The target is a winged helix-turn-helix domain-containing protein from Bacteroidales, possibly just one domain of it. Its site combines helical residues with neighboring loops.

Target sequence: MNIQSIGESAGIVWKVLHGDNRKWEYQELKQVTGLRDRELNSAIGWLAREGKIQFDESLNKDKQSLYIELSLYIG

Starting nanobody (VHH): QVQLAETGGGLVQPGGARTLSCAASESISRFLIMGWYRQAPGKPRELVAEIRLSHSTTYGDSLKGRFTISRDNAANTVNLQMNNLAPEDTALYYCNAKDYRYGGDRNYWGQGTQVTVSS

Co-folded model of the target and the binder:
């Protein structure tokens, strides 16, 4: 795993979020992307650092659930 | 690899209805977007309808709500209901599945099913 492969994984996740724009649960996103946890978490971190995604804390009443969606400021 | 099989094509009278069905060799829950496209002779392939895992849909502009796409996870099919068919709907109809696994956006296509609308 290197910087190039993390960027490629981020691109895959970004395309999935754009293809079906809604709140995504982590395991659902993992299934659709085929990424392993290390790759998926790295991609999420990359997209978060770029400001392209946000996490929905209003749905996070169970500590075991993580929801991800496109940022409202995507331009 | 992924196989898509279209059924339901054939000859139909103007004003008639027809349902196309697309069966996949793998669970359709794997594909972010599945859809139907069509191509008439001498014309480019055009979008008919797409359906996402959320069941959100997109339709081609020329279809004016006559067509309905649906996703049946129990039957593992994506279906296209076509109503009020007209000669301009004559085309080869293709099933498509978009797969984002394995590091790329792959498109899988069926062989197509012919729909012919004639008097």
């Amino acid at each position: 795993m290197n910087i190039q492969s993390i960027g490629e994984s981020a691109g895959i996740v970004w395309k999935v979020l754009h293809g079906d724009n809604r709140k995504w649960e982590y395991q659902e996103l993992k299934q659709v992307t085929g990424l392993r946890d290390r790759e998926l978490n790295s991609a999420i971190g990359w997209l978060a650092r770029e400001g392209k995604i946000q996490f929905d804390e209003s749905l996070n009443k169970d500590k075991q659930s993580l929801y991800i969606e496109l940022s409202l400021y995507i331009g | 690899q992924v196989q898509l099989a279209e059924t339901g094509g054939g000859l139909v009278q103007p004003g008639g209805a027809r349902t196309l069905s697309c069966a996949a060799s793998e669970s359709i829950s794997r594909f972010l977007i599945m859809g139907w496209y069509r191509q008439a002779p001498g014309k480019p392939r055009e979008l008919v309808a797409e359906i996402r895992l959320s069941h959100s849909t997109t339709y081609g502009d020329s279809l004016k709500g006559r067509f309905t796409i649906s996703r049946d996870n129990a039957a593992n099919t994506v279906n296209l209901q076509m109503n009020n068919l007209a000669p301009e709907d004559t085309a080869l109809y293709y099933c498509n599945a978009k797969d984002y696994r394995y590091g790329g956006d792959r498109n899988y296509w069926g062989q197509g099913t012919q729909v012919t609308v004639s008097s």

Numbering runs sequentially along each chain, not by an antibody scheme. On the target, the helices contribute I12, K15, V16, G19, E28, Q31, V32 and T33, and the loops D20, R22, W24 and G34. All structures and binding outcomes here are computed, not measured. Each design is compared with the reference, the best design so far.

In which direction do L to K at position 32 and Y to D at position 100 push predicted binding? Sharply downward. The binder's L32, in CDR1, rests against target V16, G19, D20, W24 and V32, and its Y100, in CDR3, against K15 and V16. The variant has no reliable placement. Charges probably suit these largely nonpolar contacts poorly, though neither swap can be blamed individually.

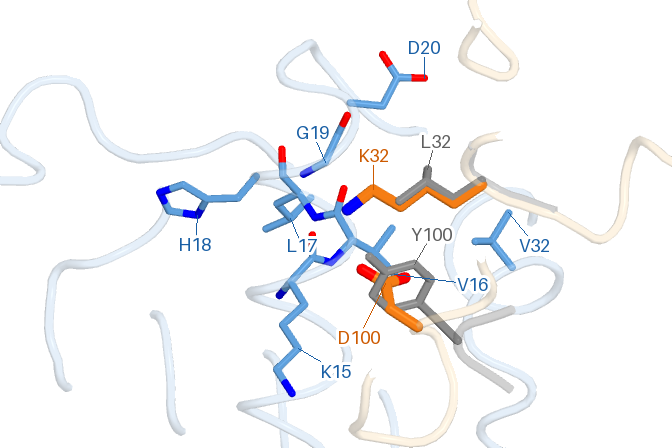
L to K at 32 and Y to D at 100, overlaid on the earlier pose near target K15, V16, G19, D20 and V32, with old side chains gray, new ones orange and target residues blue. Only one of the repeated predictions is pictured each time, with dashes for its possible hydrogen bonds; a bond that most other predictions lack is treated as absent in the text.

Which is predicted to bind more tightly, the reference or the design with T to E at position 57? The reference, by far. This CDR2 threonine has no lasting contact with the target, yet with glutamate the complex becomes uncertain. The contacts do not explain why.

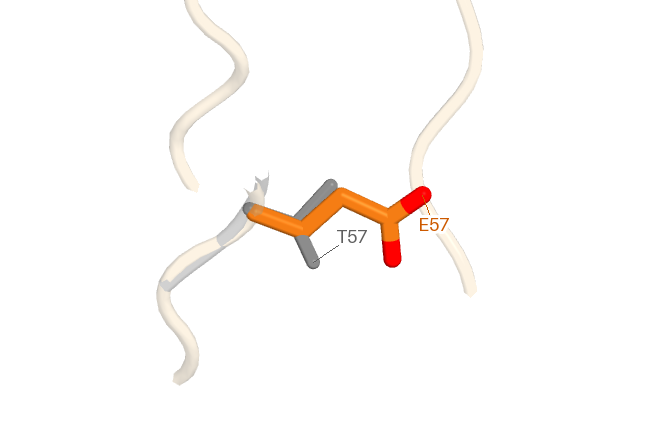
T to E at 57, overlaid on the earlier pose, with no target residue close enough to draw.

Is predicted binding weaker or stronger with R to L at position 101 and G to L at position 104? Much weaker. In CDR3, R101 lies against target T33 and G34, while G104 makes no steady contact. No dependable pose emerges. Losing arginine's reach or glycine's flexibility could each be responsible.

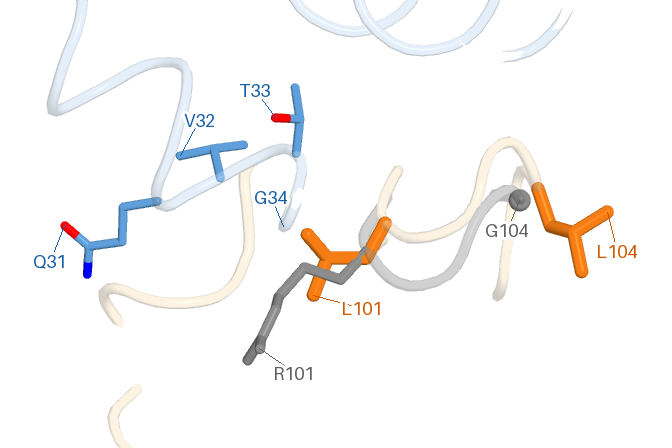
R to L at 101 and G to L at 104, overlaid on the earlier pose near target Q31, V32, T33 and G34.

Should R to N at position 52 be avoided? No, it improves predicted binding, and this design becomes the reference. Like arginine, the CDR2 asparagine hydrogen-bonds to the backbone of target G19 and sits against D20. Elsewhere, the binder's L32 stops touching D20. A shorter side chain may make the same bond with less freedom of movement to give up.

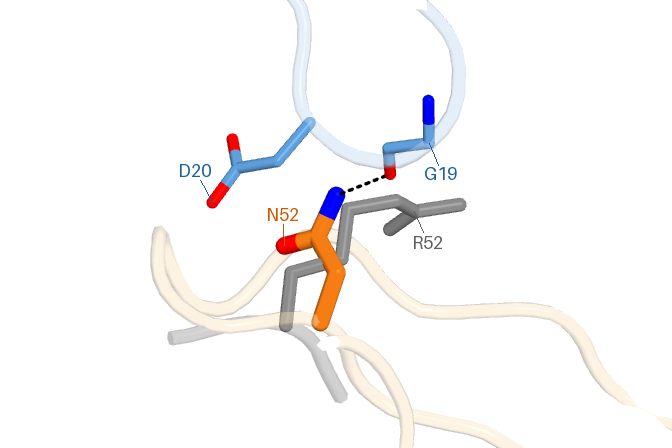
R to N at 52, beside target G19 and D20.

Does N to G at position 52 help or harm predicted binding? It harms it badly. Glycine has no side chain to bond with target G19 or lean on D20, which probably explains why the binder no longer settles convincingly.

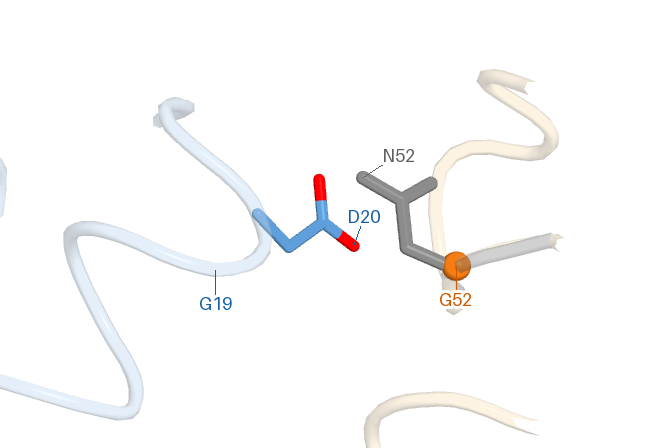
N to G at 52, overlaid on the earlier pose near target G19 and D20.

Which way does L to F at position 53 move predicted binding? Steeply down. In the reference, this CDR2 leucine touches target W24 and hydrogen-bonds to D20 through its own backbone. Phenylalanine is also hydrophobic but gives no trustworthy pose, perhaps because its rigid ring fits poorly beside W24.

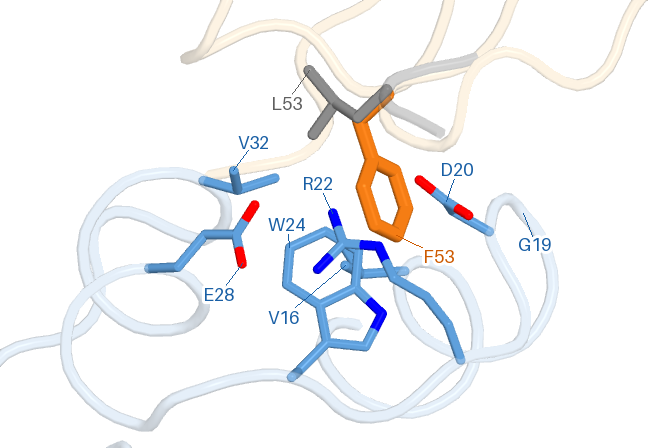
L to F at 53, overlaid on the earlier pose near target D20, R22, W24 and V32.

Between the reference and the design with R to L at position 30, which has the tighter predicted binding? The leucine design, which takes over as the reference. Both side chains at this CDR1 position lie against target Q31, so the contacts alone do not explain the gain. Leucine may simply supply that surface without an unpaired charge.

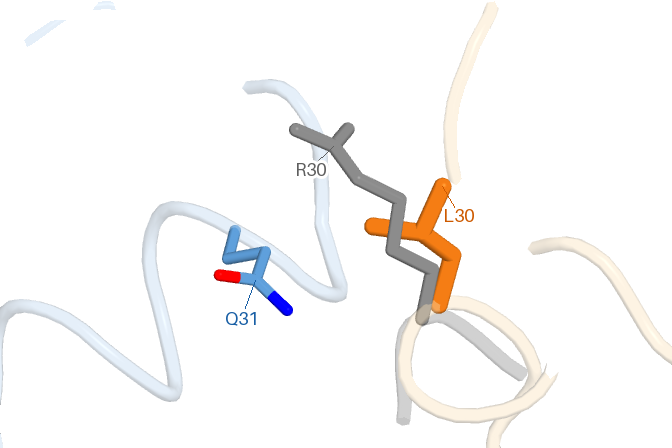
R to L at 30, beside target Q31.

With L30 now in place, is predicted binding weaker or stronger after N to G at position 52? Far weaker, as before. The pose is again unreliable, so the gain in CDR1 apparently cannot make up for losing asparagine's hold on target G19 and D20.

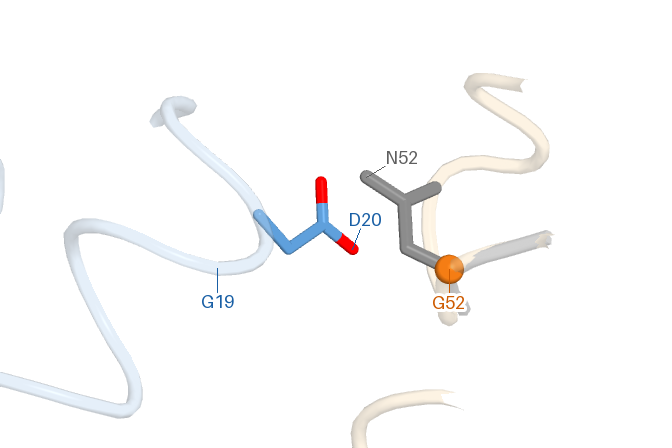
N to G at 52, overlaid on the pose of the L30 design near target G19 and D20.

Is Y to I at position 102 a swap to avoid? Yes, predicted binding drops. The CDR3 tyrosine has no steady target contact, and isoleucine only grazes T33. That does not account for the loss, although tyrosine might help shape the loop.

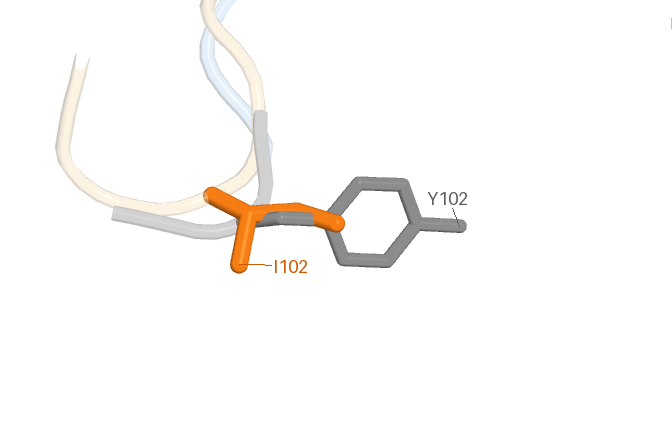
Y to I at 102, with no target residue close enough to draw.

Do N to V at position 52 and Y to F at position 100 help or harm predicted binding? Together they harm it greatly, and the binder's placement is left in doubt. Valine's side chain cannot make asparagine's hydrogen bond to target G19, while phenylalanine retains a ring that could meet K15 and V16. Valine is the likelier cause, but this design does not separate them.

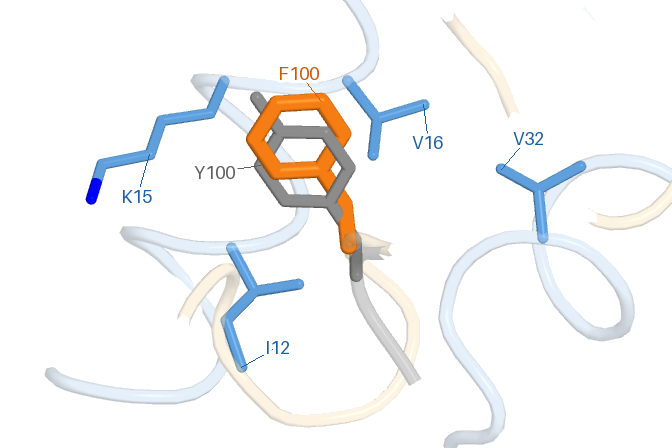
Y to F at 100, overlaid on the earlier pose near target I12, K15, V16 and V32.

Where do L to A at position 53 and R to L at position 101 send predicted binding? A long way down, with no credible pose. Alanine offers target W24 less surface than leucine does, and the other swap shortens the side chain lying against T33 and G34. L101 has now appeared in two losing pairs, but never alone.

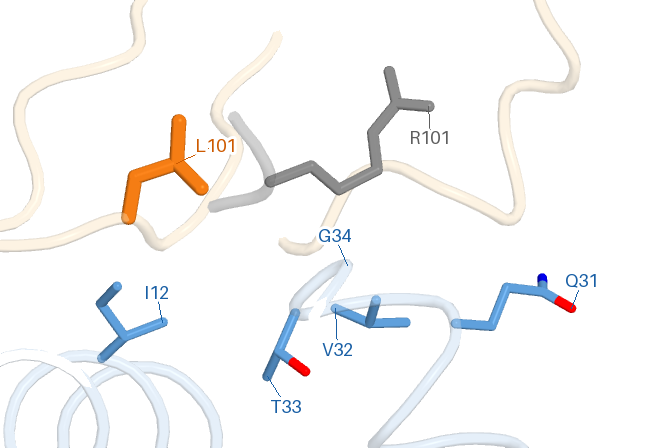
R to L at 101, overlaid on the earlier pose near target V32, T33 and G34.

Which should bind more tightly in the model, the reference or the design with S to M at position 54? The reference, by a wide margin. This CDR2 serine hydrogen-bonds to target D20 through both backbone and side chain. Methionine adds bulk and lacks the hydroxyl, a likely reason the binder finds no clear position.

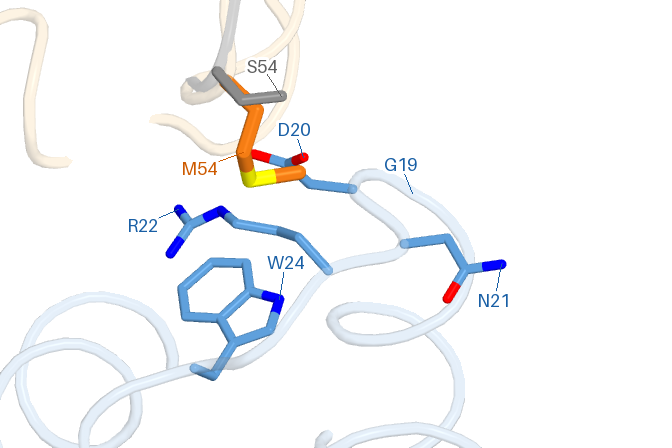
S to M at 54, overlaid on the earlier pose near target D20, R22 and W24.

Is predicted binding weaker or stronger with S to I at position 54? Much weaker, and the complex is uncertain. Branched isoleucine, like flexible methionine, cannot donate a side-chain hydrogen bond to target D20. The shared result suggests a need for something small and polar.

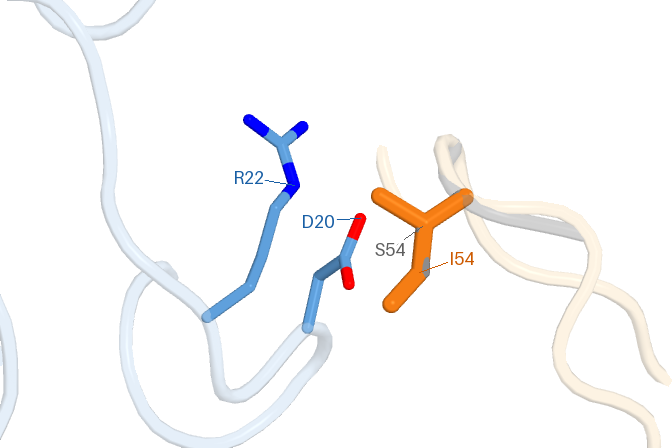
S to I at 54, overlaid on the earlier pose near target D20 and R22.

Should the pairing of S to R at position 54 and D to Y at position 105 be avoided? Yes, predicted binding falls steeply, leaving no dependable pose. Arginine could in principle pair with target D20, but it is far longer than serine and would lie near target R22. Tyrosine also removes the salt bridge from CDR3's D105 to target K15. Their separate effects are unknown.

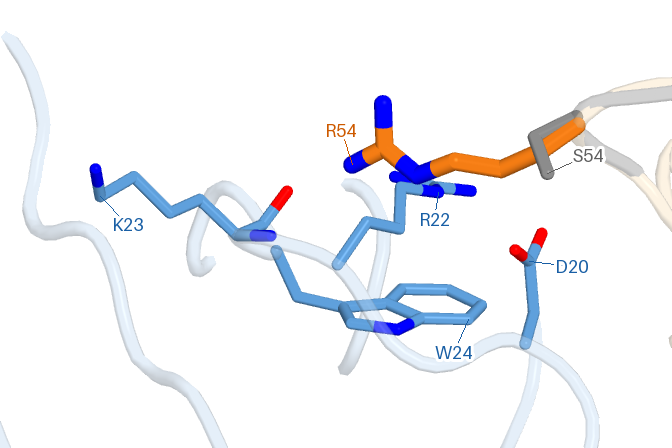
S to R at 54, overlaid on the earlier pose near target D20, R22 and K23.

Does L to P at position 32 help or harm predicted binding? It harms it severely. The reference's leucine covers target V16, G19 and W24, whereas the proline design cannot be placed reliably. Proline probably falls short of that patch and may also distort CDR1.

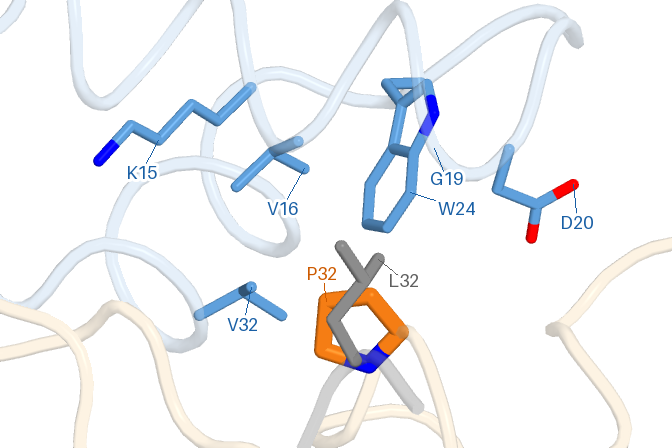
L to P at 32, near target V16, G19 and W24.

In which direction does Y to G at position 100 push predicted binding? Far downward, with no convincing complex. Glycine removes the whole ring that lies against target K15 and V16 and may loosen CDR3. This spot appears to need a substantial side chain.

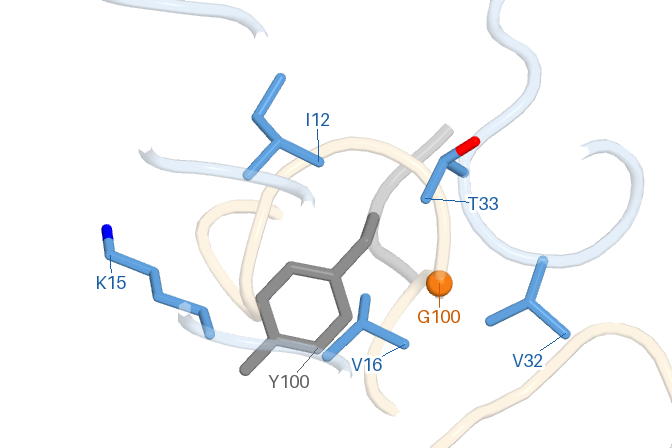
Y to G at 100, overlaid on the earlier pose near target I12, K15 and V16.

Which is expected to bind more tightly, the reference or the design with Y to F at position 100 and D to L at position 105? The new design, and both swaps carry forward. Phenylalanine keeps tyrosine's contacts with target K15 and V16. Leucine gives up the salt bridge to K15 and makes no lasting contact. Neither swap can take sole credit, but the hydroxyl and salt bridge are dispensable here, which further implicates valine in the earlier pairing with F100.

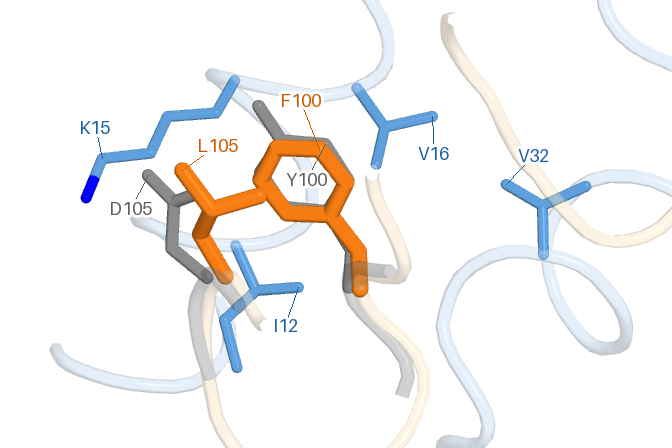
Y to F at 100 and D to L at 105, near target I12, K15, V16 and V32.

Is predicted binding weaker or stronger with N to H at position 52? Far weaker, and the pose is unreliable. Histidine can donate a hydrogen bond, but its stiff ring may not reach the backbone of target G19 at the angle available to asparagine or arginine. Polarity alone does not seem sufficient.

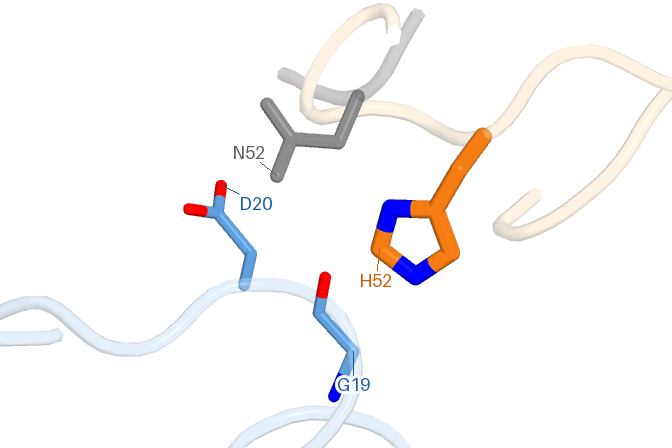
N to H at 52, near target G19 and D20.

The best design carries R to L at position 30, R to N at position 52, Y to F at position 100 and D to L at position 105. It is predicted to bind far better than the start, with a confidently modeled interface.

Final sequence: QVQLAETGGGLVQPGGARTLSCAASESISLFLIMGWYRQAPGKPRELVAEINLSHSTTYGDSLKGRFTISRDNAANTVNLQMNNLAPEDTALYYCNAKDFRYGGLRNYWGQGTQVTVSS

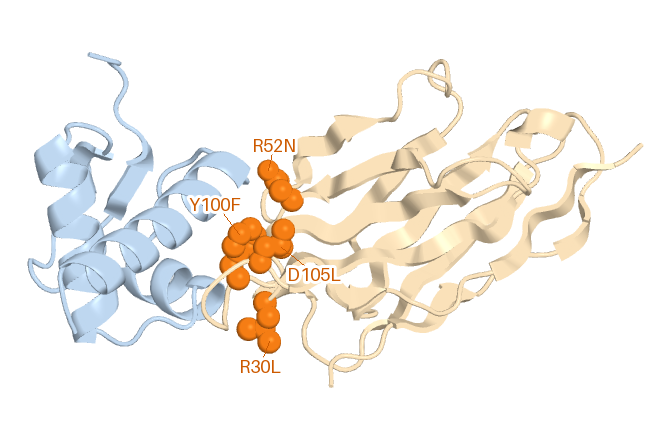
The final complex, target pale blue and binder pale orange, with side chains changed from the start as orange spheres.

The predictions favor compact hydrogen-bonding side chains in CDR2: asparagine at 52 for the target's G19 backbone and serine at 54 for its D20. Around them they favor nonpolar contact, with leucine at 30 against target Q31, leucine at 32 against V16, G19 and W24, leucine at 53 against W24 and V32, and an aromatic ring at 100 against K15 and V16. The binder's R101 covers T33 and G34 and seems worth keeping, though it was only changed in pairs. A salt bridge to K15 is not required.

The predictions disfavor glycine or histidine at 52, bulky hydrophobic residues at 54, phenylalanine at 53, proline at 32 and glycine at 100. They also disfavor glutamate at 57 and isoleucine at 102, so a binder position without a steady target contact is not necessarily free to change.